The target, a PIN domain-containing protein from Methanomicrobia: MSGDLLRYKSVLLDTGPLLLYLVGFYNNKYLSKIDYTSQDYALLVDFLISREIVVTPHVLAEASNLAKSRLKEANFSSFFMNSINILINSSEEYVEKDKILKRSKEVAKFGITDTSLIEASTRGRGLLLVTSDARLFHYCSRNDIPIIHLDSLKNLIIR

The starting binder, a 126-residue nanobody: QVQLVESGGGLVQAGGSLRLSCAASGNISRIGKFGWYRQTPGSQRELVATIIRAGNFFAGNTNYVDSVKGRFTISGDNAKNTVYLQMSSLKPEDTAVYYCNLLQRSRSGAGAYDYWGQGTQVTVSS

A model of the two together, with the target as the first chain:
């Protein structure tokens, strides 16, 4: 992808990056439970601070389920209450089931949630997709869908 | 509204140390990017250091300009809404007005807004 990635003002988050953002906000000590570090969190926050955060309903549901699994029941309620304002203030890209299912090869390969991100990214809305999934990253890159892998943030020096 | 007030500037001999403080008040977001910038007459403001505030803690140092690495340290005290710049091994070329900056998201989440302090003079004599 070209060096134009920094010009994107709206960012579509995959489940992993969304979970990183929310868990890091909740309590830095729980980042290891979702396989991330404080440096991962700081880089993502720095990248997102001046950008519109966009989610699909599918990513939101998947992140909620994964958080419940990884943080245990006692911590999930507190985590969710801390996440509410961030989520309310984020933007939603609603992707209709028929649009997702028409991408049958992508659904078979990536599943419903990742295919919702692919569909959302192709609507000409100026979205940059952020993922921690190498397969999704390579697919989108080869199909000229704007995407960045979370690990690449350290190389983008944000100002 | 947000207000940033810098303090701790002054005159110091080369090799000396100073600690700058930036006290933030008003409508401070739980997520923000604090920074120290400096400016000499006739030049643009130069980034010196930044630190991310994320919820109830500062997430460590995210960036330093090369000319100050190893000599300056940015830190924060979340309870006081205050960031610091510890300056050591000061050189005459560090002479400048130092400004505190806060970049934080609007309540709507649509974008971010910069807030600036008034500046504090640091003068390093040879």
């Amino acid at each position: 992808m070209s060096g134009d990635l920094l010009r994107y003002k709206s960012v579509l988050l995959d489940t992993g990056p969304l979970l990183l953002y929310l868990v890091g906000f909740y309590n830095n000590k729980y980042l290891s439970k979702i396989d991330y570090t404080s440096q991962d969190y700081a880089l993502l926050v720095d990248f997102l601070i001046s950008r519109e955060i966009v989610v699909t309903p599918h990513v939101l549901a998947e992140a909620s389920n994964l958080a419940k699994s990884r943080l245990k029941e006692a911590n999930f309620s507190s985590f969710f209450m801390n996440s509410i304002n961030i989520l309310i203030n984020s933007s939603e890209e609603y992707v209709e089931k028929d649009k997702i299912l028409k991408r049958s090869k992508e659904v078979a390969k990536f599943g419903i949630t990742d295919t919702s991100l692919i569909e959302a990214s192709t609507r000409g809305r100026g979205l940059l997709l952020v993922t921690s999934d190498a397969r999704l990253f390579h697919y989108c890159s080869r199909n000229d869908i704007p995407i960045i892998h979370l690990d690449s943030l350290k190389n983008l020096i944000i100002r | 509204q947000v207000q940033l007030v810098e303090s701790g500037g002054g005159l110091v001999q080369a090799g000396g140390s100073l600690r700058l403080s930036c006290a933030a008040s008003g409508n401070i977001s739980r997520i923000g990017k604090f920074g120290w910038y400096r400016q000499t007459p006739g030049s643009q403001r130069e980034l010196v250091a930044t630190i991310i505030r994320a919820g109830n803690f500062f997430a460590g140092n995210t960036n330093y300009v090369d000319s100050v690495k190893g000599r300056f340290t940015i830190s924060g005290d979340n309870a006081k809404n205050t960031v610091y710049l510890q300056m050591s091994s000061l050189k005459p070329e560090d002479t400048a007005v130092y400004y505190c900056n806060l970049l934080q998201r609007s309540r709507s989440g649509a974008g971010a807004y910069d807030y600036w302090g008034q500046g504090t003079q640091v003068t390093v004599s040879s």

The site centered on a helical stretch of the target, where hydrophobic Y41, V45 and I49 lay beside acidic D46, with Y21, F25 and N89 nearby. All three of the nanobody's CDR loops reached it. Residues are numbered sequentially along each chain, not by an antibody scheme. Every structure and outcome here was computed, and none was checked by experiment. Each trial altered the best design so far, called the parent.

Trial 1 made G32->F in CDR1 and L103->T in CDR3. The binder's L103 had rested on the target's I49, which G32 only grazed. The variant was predicted to underperform the parent. T103 still met I49, and F32 made little more contact than glycine had. Threonine may have covered this hydrophobic spot less well, though either change could have been responsible.

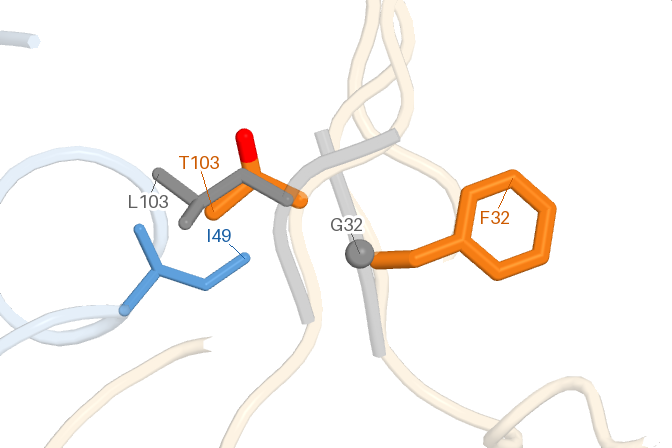
G32->F and L103->T beside the target's I49, with old side chains gray, new ones orange and target residues blue. The close-ups each come from a single predicted structure, whose polar contacts are dashed; the text follows the consensus of the predictions, so the two can differ.

Trial 2 combined K33->A in CDR1 with L103->V. The binder's K33 had formed a salt bridge with the target's D46, while L103 lay against I49. Predicted binding dropped sharply, and no reliable pose emerged. Alanine cannot pair with an acid, so the missing bridge was a likely cause, but the shorter valine may have contributed.

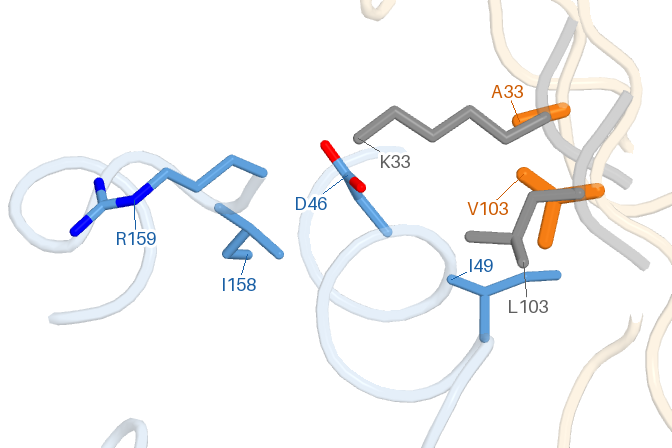
K33->A and L103->V overlaid on the parent's pose, near the target's D46 and I49.

Trial 3 tested R105->Y alone. This CDR3 arginine had hydrogen-bonded to the target's backbone at L48, I49 and R51, and leaned on I49 and I53. With tyrosine, modelled binding was far lower and the binder's placement became uncertain. Backbone carbonyls suit a flexible, positively charged donor, and a stiff ring with one hydroxyl probably could not serve them.

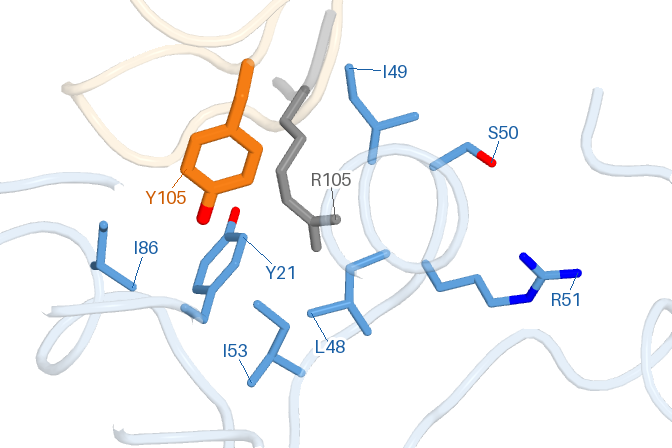
R105->Y with the target's L48, I49, R51 and I53.

Trial 4 paired I31->F in CDR1 with A54->S in CDR2. The binder's I31 had sat against the target's Y21 and F25, and A54 against Y41. The variant was predicted to fall far behind the parent, with no dependable pose. Phenylalanine may have crowded the target's rings, or serine may have suited a nonpolar contact poorly.

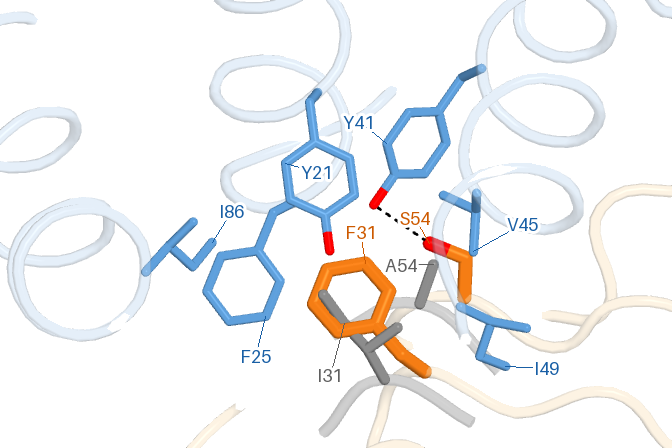
I31->F and A54->S among the target's Y21, F25 and Y41.

Trial 5 made I52->N in CDR2 and R105->I. The binder's I52 had covered the target's V45 and D46, and R105 had held the backbone around I49. Computed binding fell steeply, leaving no trustworthy pose. Isoleucine has no side-chain donor for that backbone, and asparagine offers V45 little hydrophobic surface, so both changes were plausible causes.

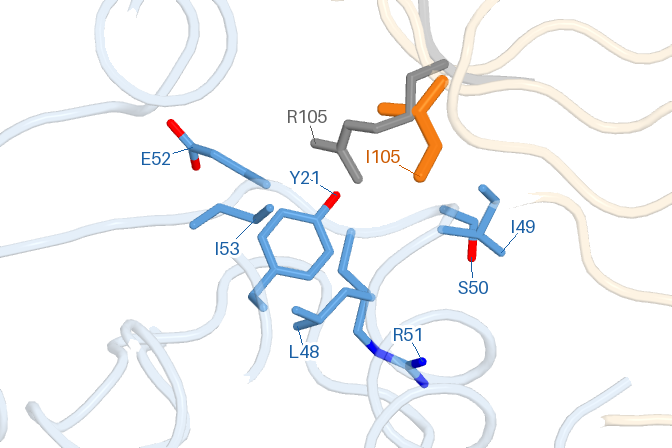
R105->I overlaid on the parent's pose, near the target's L48, I49 and R51.

Trial 6 introduced R105->K and A110->K, both in CDR3. R105 had supplied the backbone hydrogen bonds, while A110 had no consistent target contact. Predicted binding was higher, and this variant became the parent. K105 kept the bonds to the target's L48, I49 and R51, and K110 brushed S50, R51, E52 and S91. Lysine evidently could fill arginine's role, and extra positive charge near acidic E52 may have helped, though neither change was tested alone.

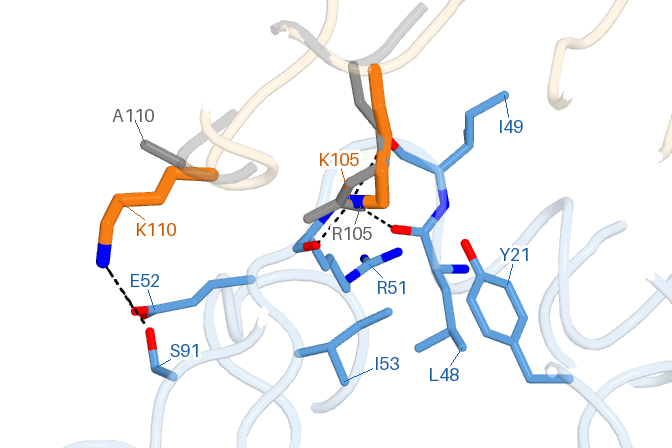
R105->K and A110->K with the target's L48, I49, R51, E52 and S91.

Trial 7 made F57->I in CDR2 and L103->I. In this parent, the binder's F57 lightly touched the target's N27, and L103 rested on I49. The variant was predicted to underperform. I57 met the target's N28, I103 stayed on I49, and the binder's R30 gained a hydrogen bond to the backbone of F25. These contacts did not explain the decline.

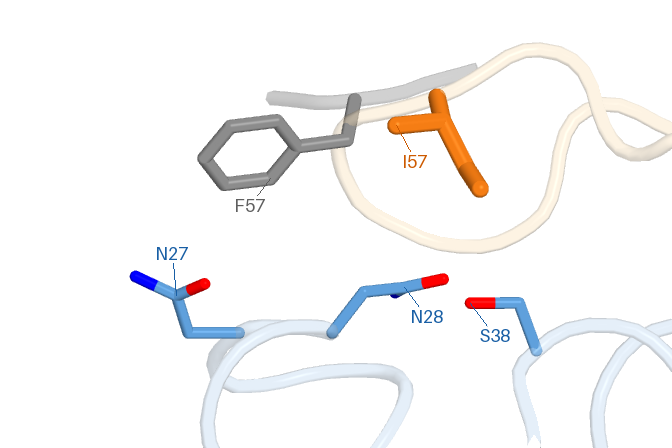
F57->I near the target's N27, N28 and S38.

Trial 8 combined G32->D with K33->Q. The binder's G32 had skimmed the target's I49, and K33 had paired with D46. Expected binding dropped a long way, and no pose was convincing. Together the changes removed a positive charge and added a negative one near D46, probably turning attraction into repulsion.

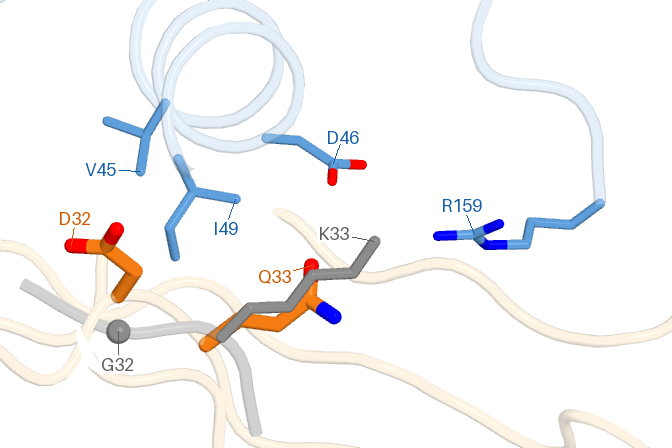
G32->D and K33->Q overlaid on the parent's pose, near the target's V45, D46 and I49.

Trial 9 changed only I31->T, at the binder position that lay against the target's Y21 and F25. Modelled binding was higher, and the change was carried forward. T31 settled on V45 instead. The binder's A54, F57 and N61 gained contacts with the target's A42, S38 and L43, respectively, while A112 left S50. The smaller side chain seemed to let CDR2 seat more fully along the helix.

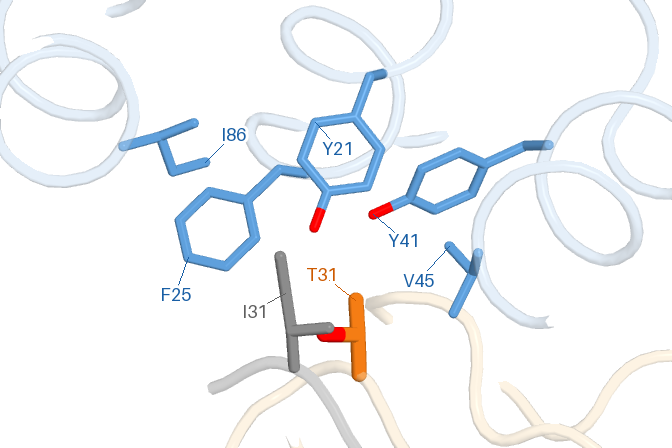
I31->T with the target's Y21, F25 and V45.

Trial 10 made G55->Y in CDR2 and S108->G in CDR3. The binder's G55 had been in light contact with the target's G24, N28 and Y41, and S108 with N89. The prediction put the variant behind the parent. Y55 reached the target's Y26 and N27, and G108 still grazed N89, but A54 lost A42 and A112 lost I49. The new ring may have disturbed the seating, or glycine may have loosened CDR3.

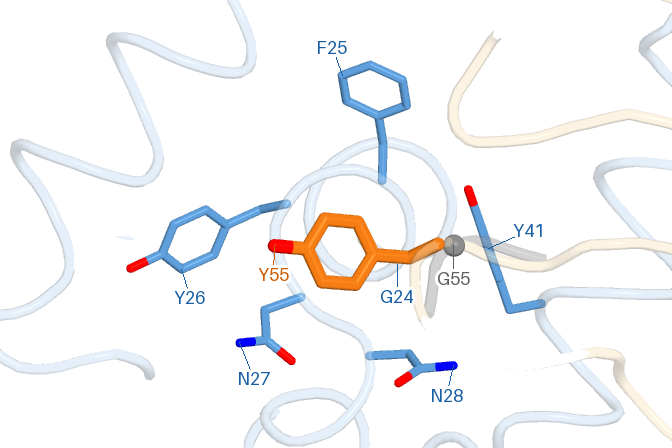
G55->Y near the target's G24, Y26, N27, N28 and Y41.

Trial 11 paired K33->Y with A54->M. The binder's K33 now held both the target's D46 and the backbone of I158, while A54 fitted against Y41 and A42. Predicted binding fell heavily, with no reliable placement. Tyrosine could not preserve the salt bridge, and methionine may have been too long for alanine's niche.

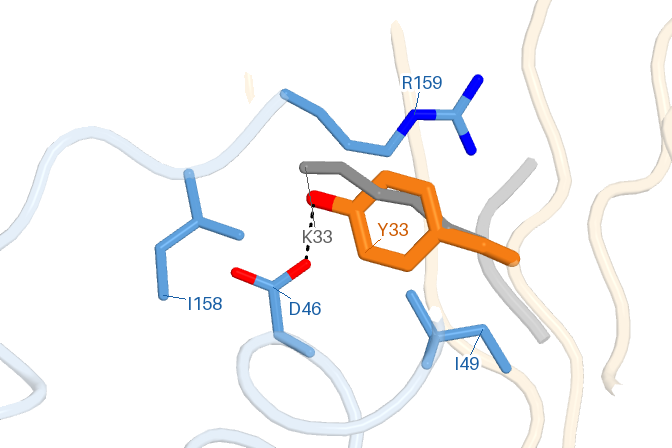
K33->Y with the target's D46, I49 and I158.

Trial 12 tested A112->Q alone, where the CDR3 alanine touched the target's I49. Computed binding was lower. Q112 lay against S50 instead, and the binder's K105 lost its hydrogen bond to the I49 backbone. The longer, polar side chain probably nudged the loop out of place.

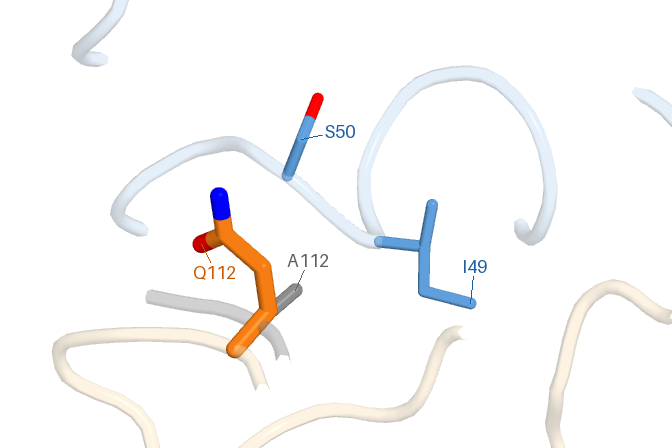
A112->Q beside the target's I49 and S50.

Trial 13 made G32->L and I52->A. The binder's G32 had just reached the target's V45 and I49, while I52 spread over A42, V45 and D46. The variant was predicted to do far worse than the parent, and its pose was unresolved. Alanine probably left a hydrophobic gap, and leucine may also have strained CDR1.

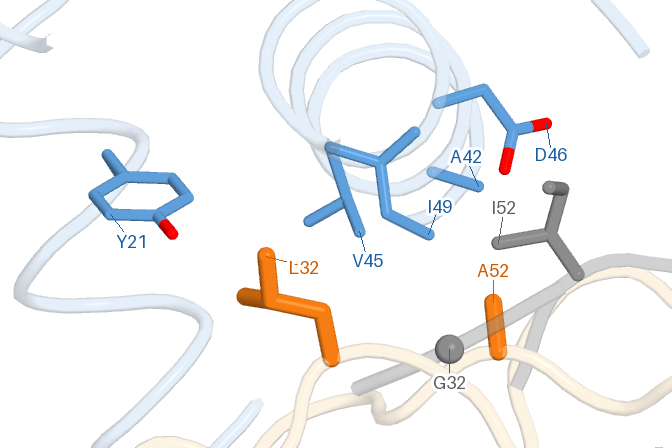
G32->L and I52->A with the target's A42, V45, D46 and I49.

Trial 14 combined T31->I with K110->I. The binder's T31 had rested on the target's V45, and in this parent K110 formed a salt bridge with E52 and a hydrogen bond with S91. Predicted binding dropped, and the pose shifted. I31 touched Y21, F25 and V45, while I110 met E52 without those polar bonds. CDR2 traded the target's A42 and S38 for F25 and N27, and K33 lost I158. This fitted the earlier preference for threonine at 31, though losing the lysine may also have mattered.

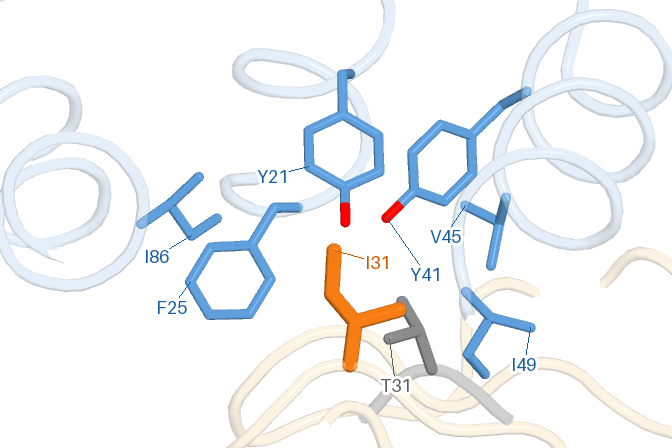
T31->I among the target's Y21, F25 and V45.

Trial 15 made I28->V in CDR1 and Y113->D in CDR3. Neither binder residue had kept a steady contact with the target. Modelled binding was higher, and both changes were kept. The new residues also made no steady contact, while the binder's A112 regained the target's S50 and N61 left L43. An effect on loop shape was possible, but the contacts gave no clear explanation.

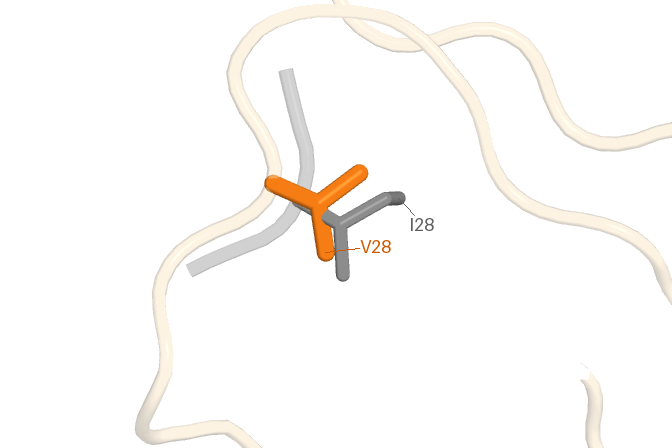
I28->V, with no target residue close enough to be drawn.

Trial 16 paired G32->I with F57->L. The binder's G32 had grazed the target's V45 and I49, and F57 had lain across N28 and S38. The variant was predicted to trail the parent by a wide margin, without a credible pose. A branched side chain may have distorted CDR1, or leucine may have been a poor substitute for the flat ring.

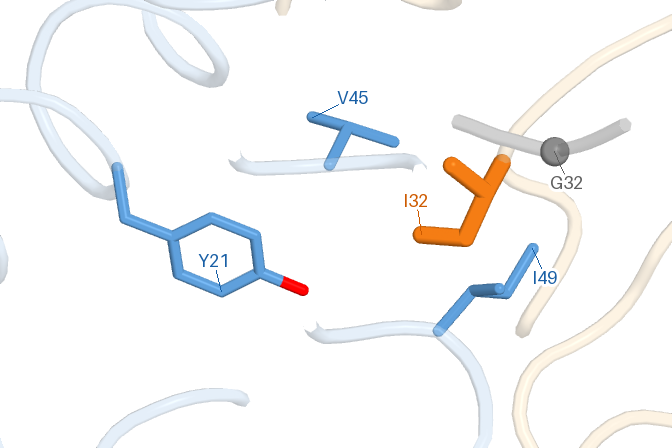
G32->I near the target's Y21, V45 and I49.

The best design came from trial 15 and carried I28->V, I31->T, R105->K, A110->K and Y113->D. It was predicted to bind far better than the start, with a confidently modelled interface.

Its sequence: QVQLVESGGGLVQAGGSLRLSCAASGNVSRTGKFGWYRQTPGSQRELVATIIRAGNFFAGNTNYVDSVKGRFTISGDNAKNTVYLQMSSLKPEDTAVYYCNLLQKSRSGKGADDYWGQGTQVTVSS

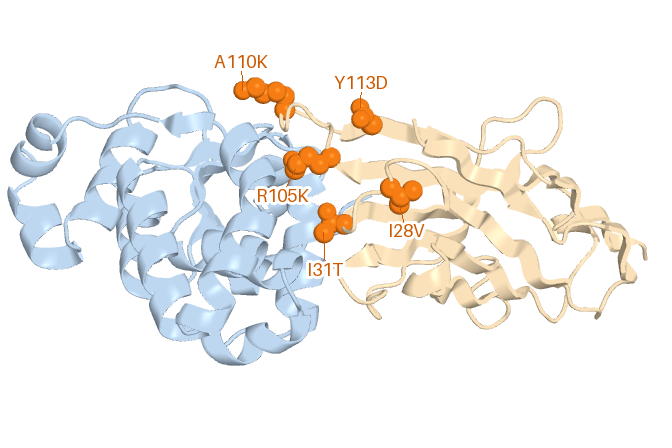
The whole final complex, with the target pale blue, the binder pale orange and side chains that differ from the start as orange spheres.

The predictions favored positive binder side chains at the polar anchors: lysine at 33 for the target's D46, and lysine or arginine at 105 for the backbone of L48, I49 and R51. Lysine at 110 near the target's E52 also appeared useful, although its salt bridge did not persist in the final model. The binder's R30 and the backbone of R107 added hydrogen bonds to the target's N82 and N89, respectively, but neither position was varied.

Around those anchors, the predictions favored a close fit, with the binder's I52 over the target's V45, L103 on I49, and F57 against N28 and S38. Small residues suited the binder's other contact points: threonine at 31, alanine at 54 and 112, and glycine at 32 and 55. The things to avoid were losing the positive charge at 33 or 105, shrinking 52 or making it polar, and adding bulk at those small positions. Because most changes came in pairs, the firmest predicted preferences were threonine over isoleucine at 31, arginine over tyrosine at 105, and alanine over glutamine at 112.